# Shaping a minibinder against an archaeal VapC9 protein

The target is a VapC9 PIN-like domain-containing protein from Archaea, possibly just one domain of it. Every structure and outcome here comes from prediction, and no affinity has been measured.

Target sequence: MEQSSKVAFDTNMLLNIARFNIDVFEETGKLLGKAEFVVPRQVIQELDKLSHNGPKTRKEANVAKILIEKRHVKIVENAEKGADEALRKMAPETIIATNDKELKNSVKKLNGKVLYLRQKKKLEIC

Starting binder, 67 residues: QKIKLSELKVDDLSDSTLMFLLQFYIYYMEYLPGDDDEEEDDVFFKDPNKALRYIVRKFLEYLKKNQ

Folding the sequences together gives this model.
Amino acid sequence: MEQSSKVAFDTNMLLNIARFNIDVFEETGKLLGKAEFVVPRQVIQELDKLSHNGPKTRKEANVAKILIEKRHVKIVENAEKGADEALRKMAPETIIATNDKELKNSVKKLNGKVLYLRQKKKLEIC
Amino acid sequence: QKIKLSELKVDDLSDSTLMFLLQFYIYYMEYLPGDDDEEEDDVFFKDPNKALRYIVRKFLEYLKKNQ
Repeated sequence: MEQSSKVAFDTNMLLNIARFNIDVFEETGKLLGKAEFVVPRQVIQELDKLSHNGPKTRKEANVAKILIEKRHVKIVENAEKGADEALRKMAPETIIATNDKELKNSVKKLNGKVLYLRQKKKLEIC
Repeated sequence: QKIKLSELKVDDLSDSTLMFLLQFYIYYMEYLPGDDDEEEDDVFFKDPNKALRYIVRKFLEYLKKNQ
């Protein structure tokens, strides 16, 4: 398959970059090959608000914003009120990167694809 | 790889070098001492390029202090 995929990221997936030391854009590219990365404006707005939520969350949001800039992630303008609504409207044409069960179920109902992060730390609980 | 920290000036660093150093910061972020800089300027966090340089500067200052 030589066609590039378009992937949209929710806010928590972007916060996972610092939380789990993973460049989600690089890893998505390894998984899907050529990929176009996008985020809706509402996700950027959520990251901006989280930059004021205390030092740990601020650091996580800032790492996400730096990578969005340096990985040339496209910010998609739209008229939706919230990030979940904006992401849902991109399905099924755009792959939705999220671990949120409710958003995942909504995307699957639209016959869309969901990219999610499996956390080995959860799986290694003995 | 040996780095002379007294010779590193953040303003002279290329984007690729800044991103390389950011990856080390992220890797060690959990283990770095807590920072009580809740009073950081919001302007830095609205401009990702300024935020990147700020983070790298603070990381290098930490490394210099703990050499």

The binder lies against a mostly helical surface. Its first helix touches target Ala18, Asn21, Lys59, Val63 and Lys70, its acidic second helix meets Arg58, its third reaches His52, Asn62 and Lys65, and its fourth rests on Ile66.

Each step mutates the template, the best binder so far, and is compared with it. Mutations made together share one outcome, so individual explanations are inferences.

## Asp37 to Val, Glu38 to Asp, Ala51 to Lys

Asp37 and Glu38 make backbone hydrogen bonds to target Arg58, and Ala51 touches target Ile66. Do these mutations help, hurt or change nothing?

They hurt badly in the prediction, which yields no reliable pose. Lysine may be unwelcome beside hydrophobic Ile66.

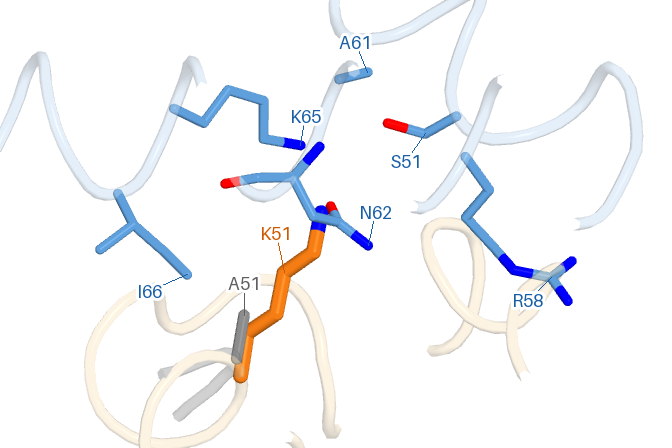
Ala51 to Lys, overlaid on the earlier pose near target Asn62 and Ile66, with the old side chain gray, the new orange and target residues blue. Each close-up shows one of several predicted models, with close polar atoms joined by dashes; a bond that most other predictions lack is treated as absent in the text.

## Glu38 to Arg, Phe45 to Tyr, Leu52 to Gln

Glu38 bonds to target Arg58, Phe45 packs against Arg58 and Asn62, and Leu52 against Ile66. Will the target be held less tightly?

Yes, predicted binding weakens, and the pose is uncertain. Arginine could repel Arg58, while glutamine offers Ile66 a more polar partner.

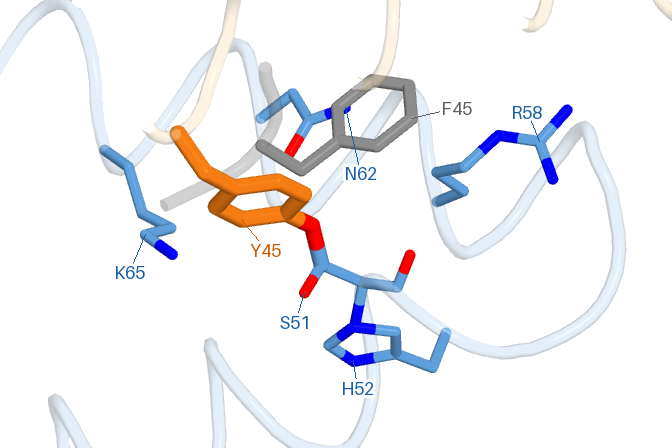
Phe45 to Tyr, near target His52, Arg58 and Asn62.

## Asp15 to Gln, Asn49 to Tyr, Leu52 to Tyr

Asp15 forms a salt bridge with target Lys70, Asn49 hydrogen-bonds to that lysine, and Leu52 touches Ile66. Where does this variant land against the template?

Far below it, with no dependable modelled pose. Changing both polar partners of Lys70 may be costly.

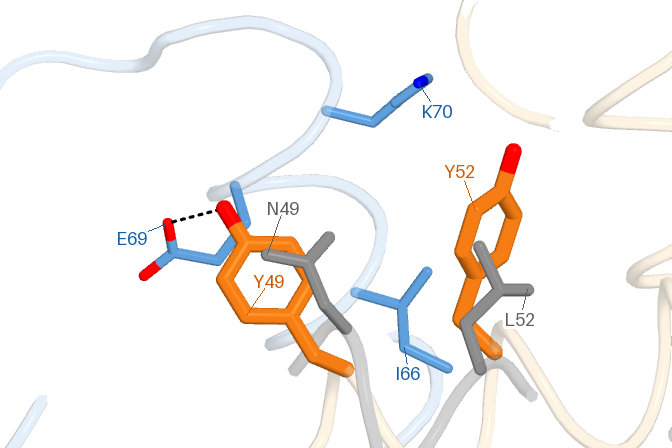
Leu52 to Tyr and Asn49 to Tyr, near target Ile66, Glu69 and Lys70.

## Asp15 to Ser, Asp42 to Ser, Leu52 to Lys

These residues meet target Lys70, His52 and Ile66, respectively. Does replacing them make a better binder?

No, a worse one is predicted, its placement unclear. Losing two acids and adding lysine probably suits this positively charged surface poorly.

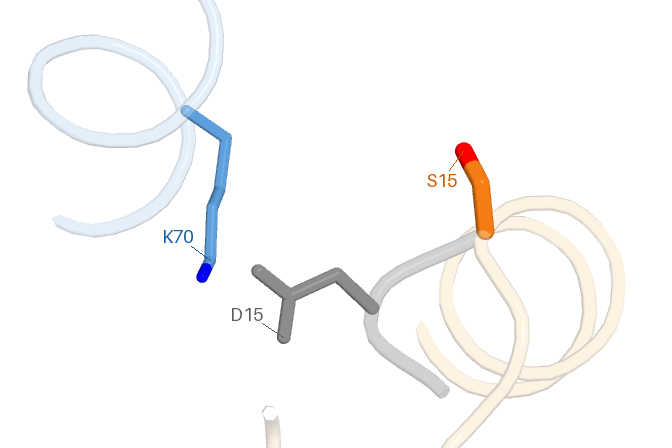
Asp15 to Ser, overlaid on the earlier pose beside target Lys70.

## Met29 to Leu, Glu38 to Leu, Phe45 to Asn

Met29 touches target Ala18 and Lys59, while Glu38 and Phe45 both meet Arg58. Is the effect helpful, harmful or neutral?

Harmful, by the computation, which settles on no convincing pose. Asparagine may be too small to replace the ring's packing.

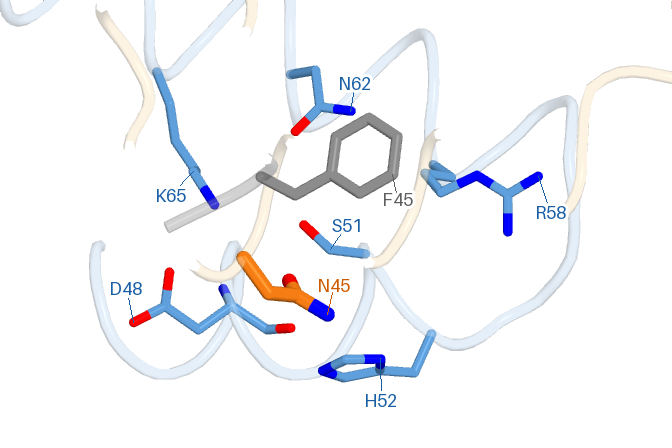
Phe45 to Asn, overlaid on the earlier pose near target Arg58 and Asn62.

## Leu22 to Trp, Phe45 to Met, Ala51 to Arg

Leu22 grazes target Ile66, Ala51 packs against it, and Phe45 covers Arg58 and Asn62. Does the grip loosen?

Yes, it is predicted to loosen greatly, leaving no trustworthy pose. Bulk and positive charge around Ile66 are possible causes.

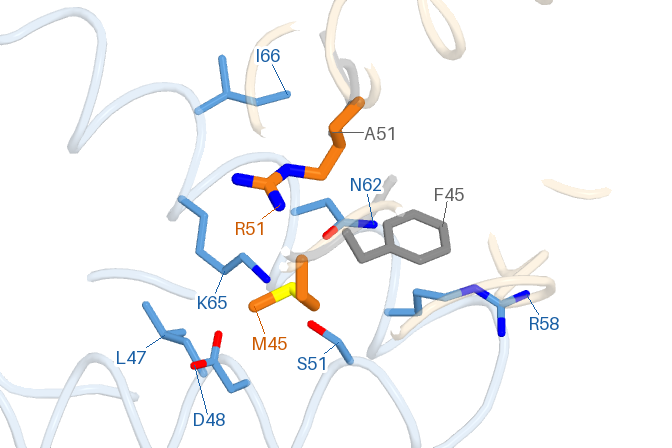
Phe45 to Met and Ala51 to Arg, overlaid on the earlier pose near target Arg58, Asn62 and Ile66.

## Asp41 to Ala, Ala51 to Ile

Asp41 sits in a loop without a steady target partner, and Ala51 touches target Ile66. Where does this pair place the design?

Above the template in the prediction, so both mutations carry forward. Ile51 reaches target Asn62 as well as Ile66, suggesting that it fills space alanine leaves open, while Ala41 makes no steady contact. Binder Met19 gains target Leu67, although Glu40 loses its salt bridge to Arg58 and Phe45 its backbone bond to Lys65.

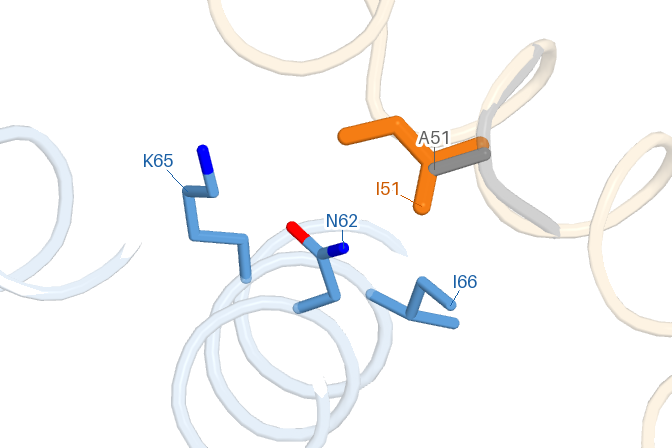
Ala51 to Ile, near target Asn62, Lys65 and Ile66.

## Val10 to Ile, Pro33 to Gly, Glu61 to Lys

Loop residue Pro33 brushes target Lys59; Val10, also in a loop, and Glu61, in the fourth helix, have no steady partner. Is this a better binder?

Yes, it is predicted to be much better and becomes the template. The pose shifts, and Ile10 packs against target Ile66, Glu69 and Lys70. Binder Leu13 gains a backbone bond to Lys70 and Asp15 a salt bridge to Arg71.

In exchange, binder Met19 leaves target Leu67 and Lys70, Ile26 leaves Asn21, and Asp11 approaches the like-charged Glu69. Ile10's packing plausibly helps, but Gly33 and Lys61, though lacking steady contacts, could influence the pose.

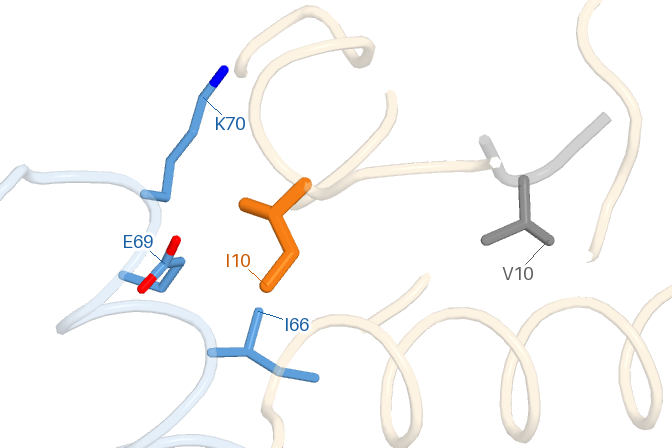
Val10 to Ile near target Ile66, Glu69 and Lys70, with the old binder overlaid on the new pose.

## Glu30 to Asp, Ala41 to Thr, Phe45 to Trp

Glu30 forms a salt bridge with target Lys59, and Ala41 has no steady partner. Phe45 covers target Arg58 and Asn62, its backbone again bonded to Lys65. Do these mutations help or hurt?

They help in the prediction, and all three join the template. Trp45 keeps those contacts and adds target Ser51 and His52, so its broader ring may fit better. Asp30 keeps its bridge and also packs against Lys59, binder Asp42 gains a backbone bond to His52, and Thr41 stays unengaged.

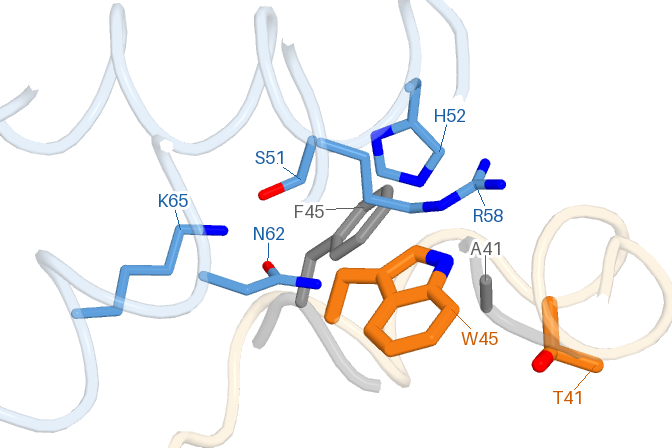
Phe45 to Trp and Ala41 to Thr, with target Ser51, His52, Arg58 and Asn62.

## Glu39 to Asp, Trp45 to Tyr, Ile51 to Phe

Glu39 pairs with target Arg58, Trp45 spans Ser51, His52, Arg58 and Asn62, and Ile51 touches Asn62, Lys65 and Ile66. Does binding weaken?

Yes, sharply, in the model. Asp39 loses the salt bridge, Tyr45 packs only against Lys65, and Phe51 loses Lys65. New contacts from binder Asp36 and Thr41 apparently cannot replace what is lost.

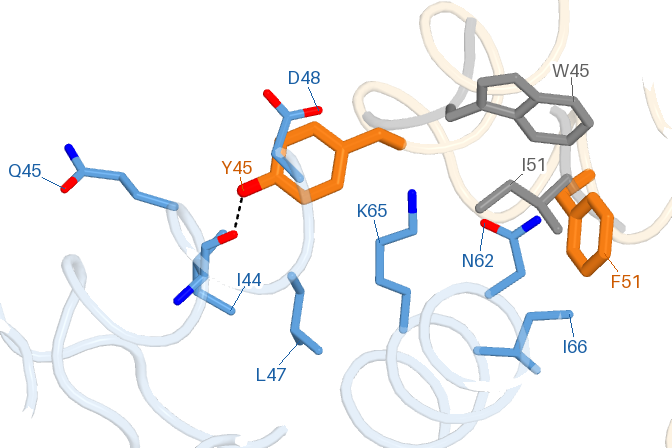
Trp45 to Tyr and Ile51 to Phe, near target Asp48, Asn62, Lys65 and Ile66.

## Leu22 to Ile, Tyr25 to Phe, Lys46 to Tyr

Leu22 touches target Val63 and Ile66, and Lys46 touches Asp48. Tyr25 packs against Lys59, Asn62 and Val63 and hydrogen-bonds to Asn62. Where does the variant rank?

Far below the template in predicted binding. Ile22 adds target Leu67 and Tyr46 adds His52, but Phe25 and binder Trp45 both lose Asn62. The missing hydroxyl may matter.

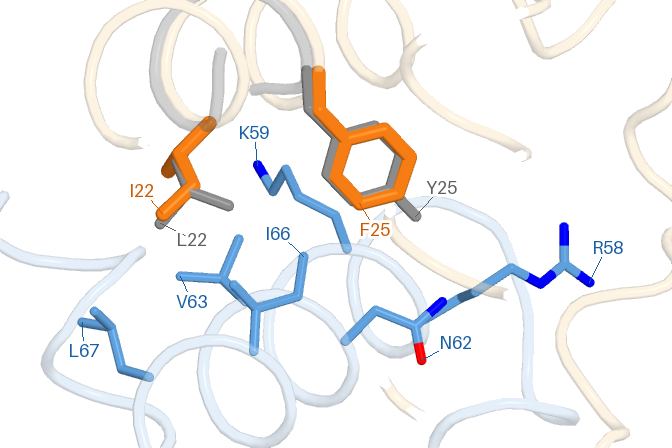
Tyr25 to Phe and Leu22 to Ile, near target Asn62, Val63 and Ile66.

## Asp15 to Gln, Lys46 to His, Pro48 to Arg

Asp15 bridges target Lys70 and Arg71, Lys46 touches Asp48, and Pro48 rests on Lys65, Ile66 and Glu69. Does the binder improve?

No, it is predicted to be much worse. His46 keeps its partner, but neutral Gln15 forms neither bridge and Arg48 loses Ile66, probably costing both charge pairing and hydrophobic packing.

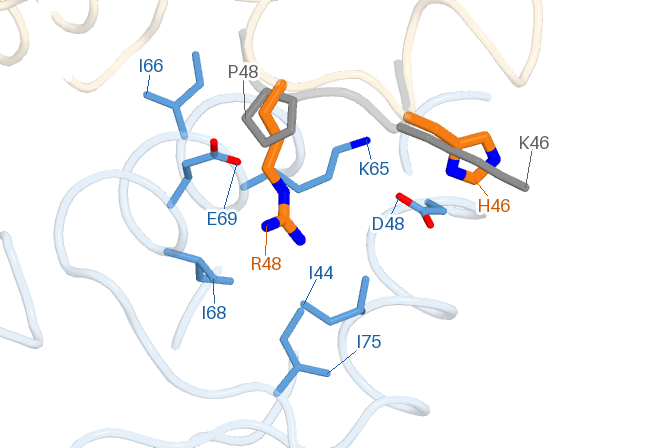
Pro48 to Arg and Lys46 to His, near target Asp48, Lys65, Ile66 and Glu69.

## Ile26 to Val, Asp36 to Ser

Ile26 touches target Ala18 and Val63, and Asp36 pairs with Arg58. Helpful, harmful or neutral?

About neutral in the prediction, so the template stays. Val26 packs against target Lys59 instead, and Ser36 loses the salt bridge, perhaps tolerably because binder Glu39 also serves Arg58.

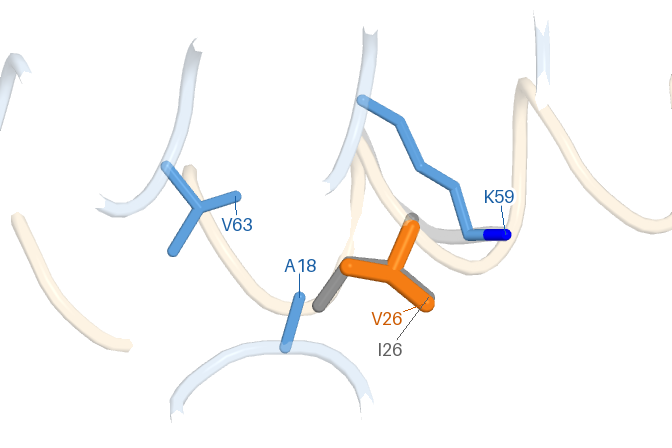
Ile26 to Val, near target Ala18, Lys59 and Val63.

## Asp15 to Glu, Lys46 to Arg, Ile51 to Val

Asp15 pairs with target Lys70 and Arg71, Lys46 meets Asp48, and Ile51 meets Asn62, Lys65 and Ile66. Is the target bound less tightly?

Yes, the computed binding is weaker. Arg46 retains Asp48, but Val51 loses Lys65, and Glu15 bridges only Arg71 while nearing the target's acidic Asp23 and Glu26. Side-chain length seems to matter even when chemistry is conserved.

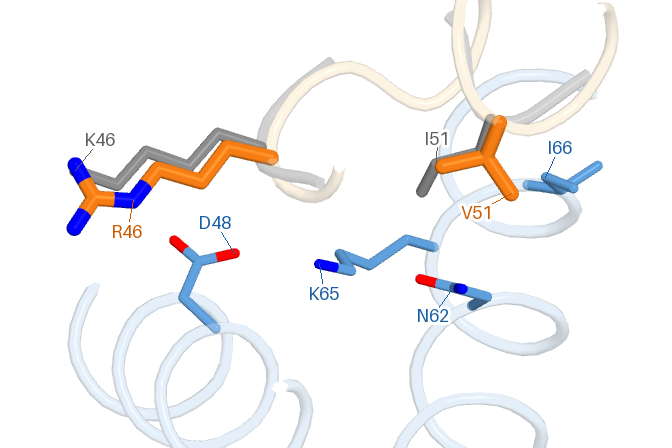
Ile51 to Val and Lys46 to Arg, near target Asp48, Lys65 and Ile66.

## Leu13 to Ile, Leu18 to Met, Leu22 to His

Leu13's backbone bonds to target Lys70, Leu18 touches Ile66 and Lys70, and Leu22 touches Val63 and Ile66. Where does this combination land?

Far below the template, by prediction. Ile13 and Met18 keep their contacts, while His22 trades target Ile66 for Leu67. A polar ring may suit this hydrophobic patch poorly.

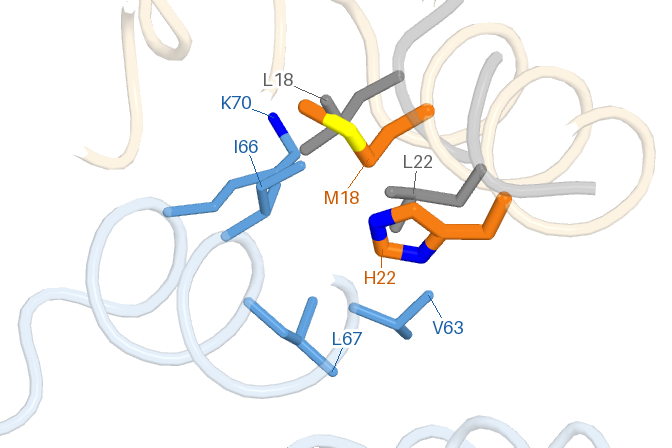
Leu22 to His and Leu18 to Met, near target Val63, Ile66, Leu67 and Lys70.

## Ser14 to Val, Tyr25 to Leu, Pro48 to Asn

Ser14 skims target Lys70, Tyr25 bonds to Asn62, and Pro48 covers Lys65, Ile66 and Glu69. Do these mutations make a better binder?

No, a far worse one is expected, with no credible pose. Leucine lacks tyrosine's hydroxyl, and asparagine may pack less well than proline.

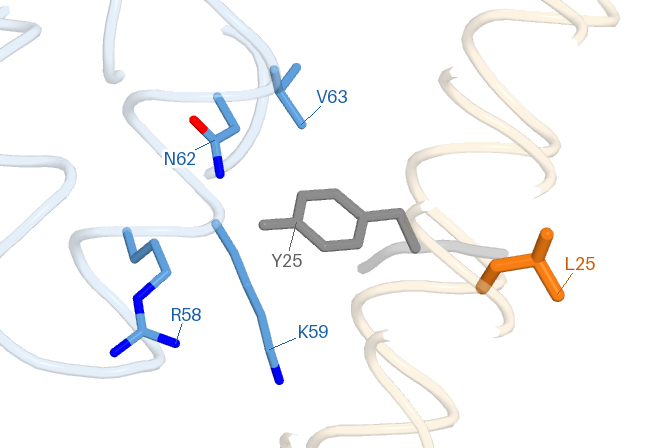
Tyr25 to Leu, near target Lys59, Asn62 and Val63.

## Ile10 to Tyr, Asp42 to Tyr, Lys46 to Arg

Ile10 touches target Ile66, Glu69 and Lys70, Asp42 packs and bonds with His52, and Lys46 meets Asp48. Is the change a help or a hindrance?

A large predicted hindrance. Tyr42 loses the backbone bond and Arg46 loses Asp48, though Tyr10 keeps its packing and adds a backbone bond to Lys70. These contacts only partly explain the drop.

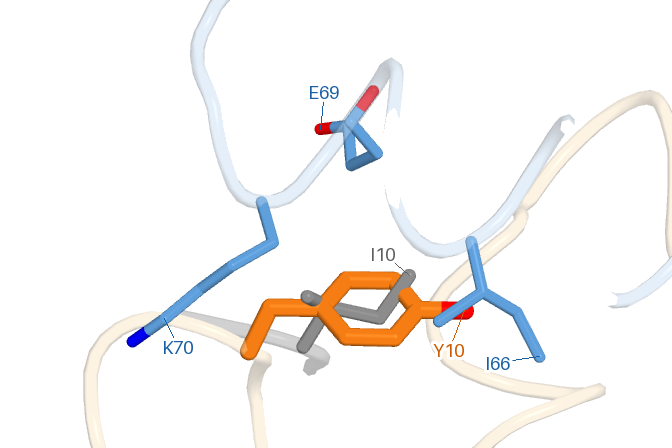
Ile10 to Tyr, near target Ile66, Glu69 and Lys70.

## Ile10 to Trp, Asp11 to Arg, Ile51 to Gln

Both isoleucines pack against target Ile66, and Asp11 lies near the like-charged Glu69. Will the hold slacken?

Yes, markedly, in a prediction that finds no reliable pose. Any charge relief from arginine may be outweighed by replacing two partners of Ile66.

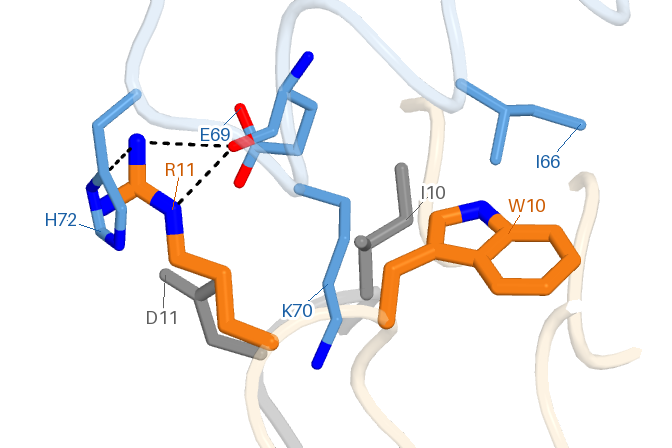
Ile10 to Trp and Asp11 to Arg, near target Ile66, Glu69 and Lys70.

## Tyr25 to Glu, Asp42 to Thr

Tyr25 meets target Lys59, Asn62 and Val63, and Asp42 meets His52. Where does this variant stand?

Below the template in the prediction. Glu25 touches only Lys59 and Thr42 loses His52, and this thinner interface probably explains the decline.

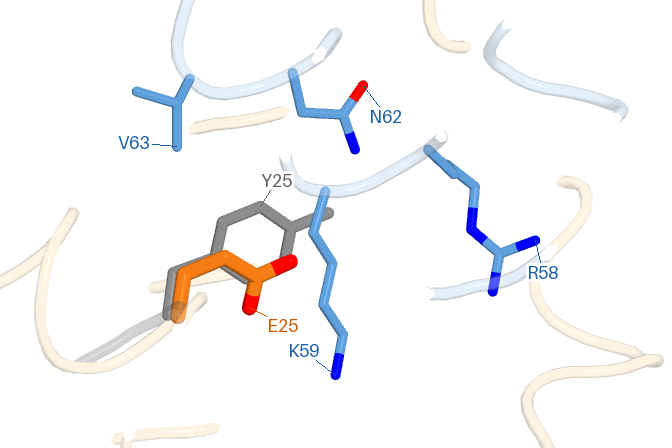
Tyr25 to Glu, near target Lys59, Asn62 and Val63.

## What does this target want from a binder?

The best design carries Ile10, Asp30, Gly33, Thr41, Trp45, Ile51 and Lys61. It is predicted to bind far better than the start, with a confidently modelled interface.

Final sequence: QKIKLSELKIDDLSDSTLMFLLQFYIYYMDYLGGDDDEEETDVFWKDPNKILRYIVRKFLKYLKKNQ

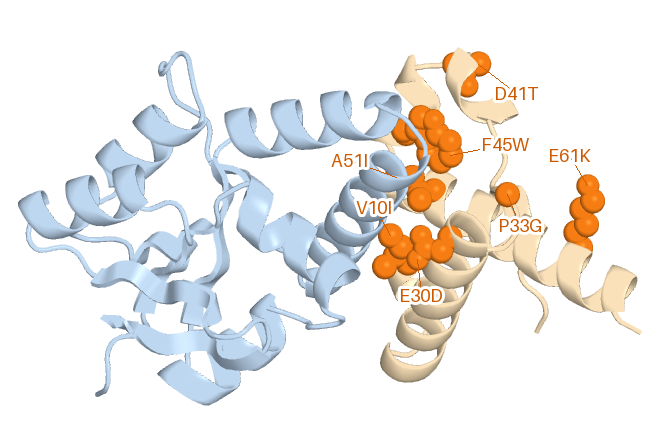
The final complex, with the target pale blue, the binder pale orange and side chains that differ from the start as orange spheres.

The predictions favor nonpolar side chains around target Val63 and Ile66, supplied by binder Ile10, Leu18, Leu22, Pro48 and Ile51. They also favor tryptophan at 45, spanning target Ser51, His52, Arg58 and Asn62, and tyrosine at 25, offering Asn62 a hydrogen bond.

Around this core, they favor acids of suitable reach: binder Asp15 for target Lys70 and Arg71, Asp30 for Lys59, Glu39 for Arg58, and Asp42 beside His52. Positions 26 and 36 appear more forgiving.

Although no mutation is tested alone, the predictions argue against polar or oversized replacements facing Ile66, smaller side chains at 45, losing Tyr25's hydroxyl, and neutralizing or lengthening Asp15.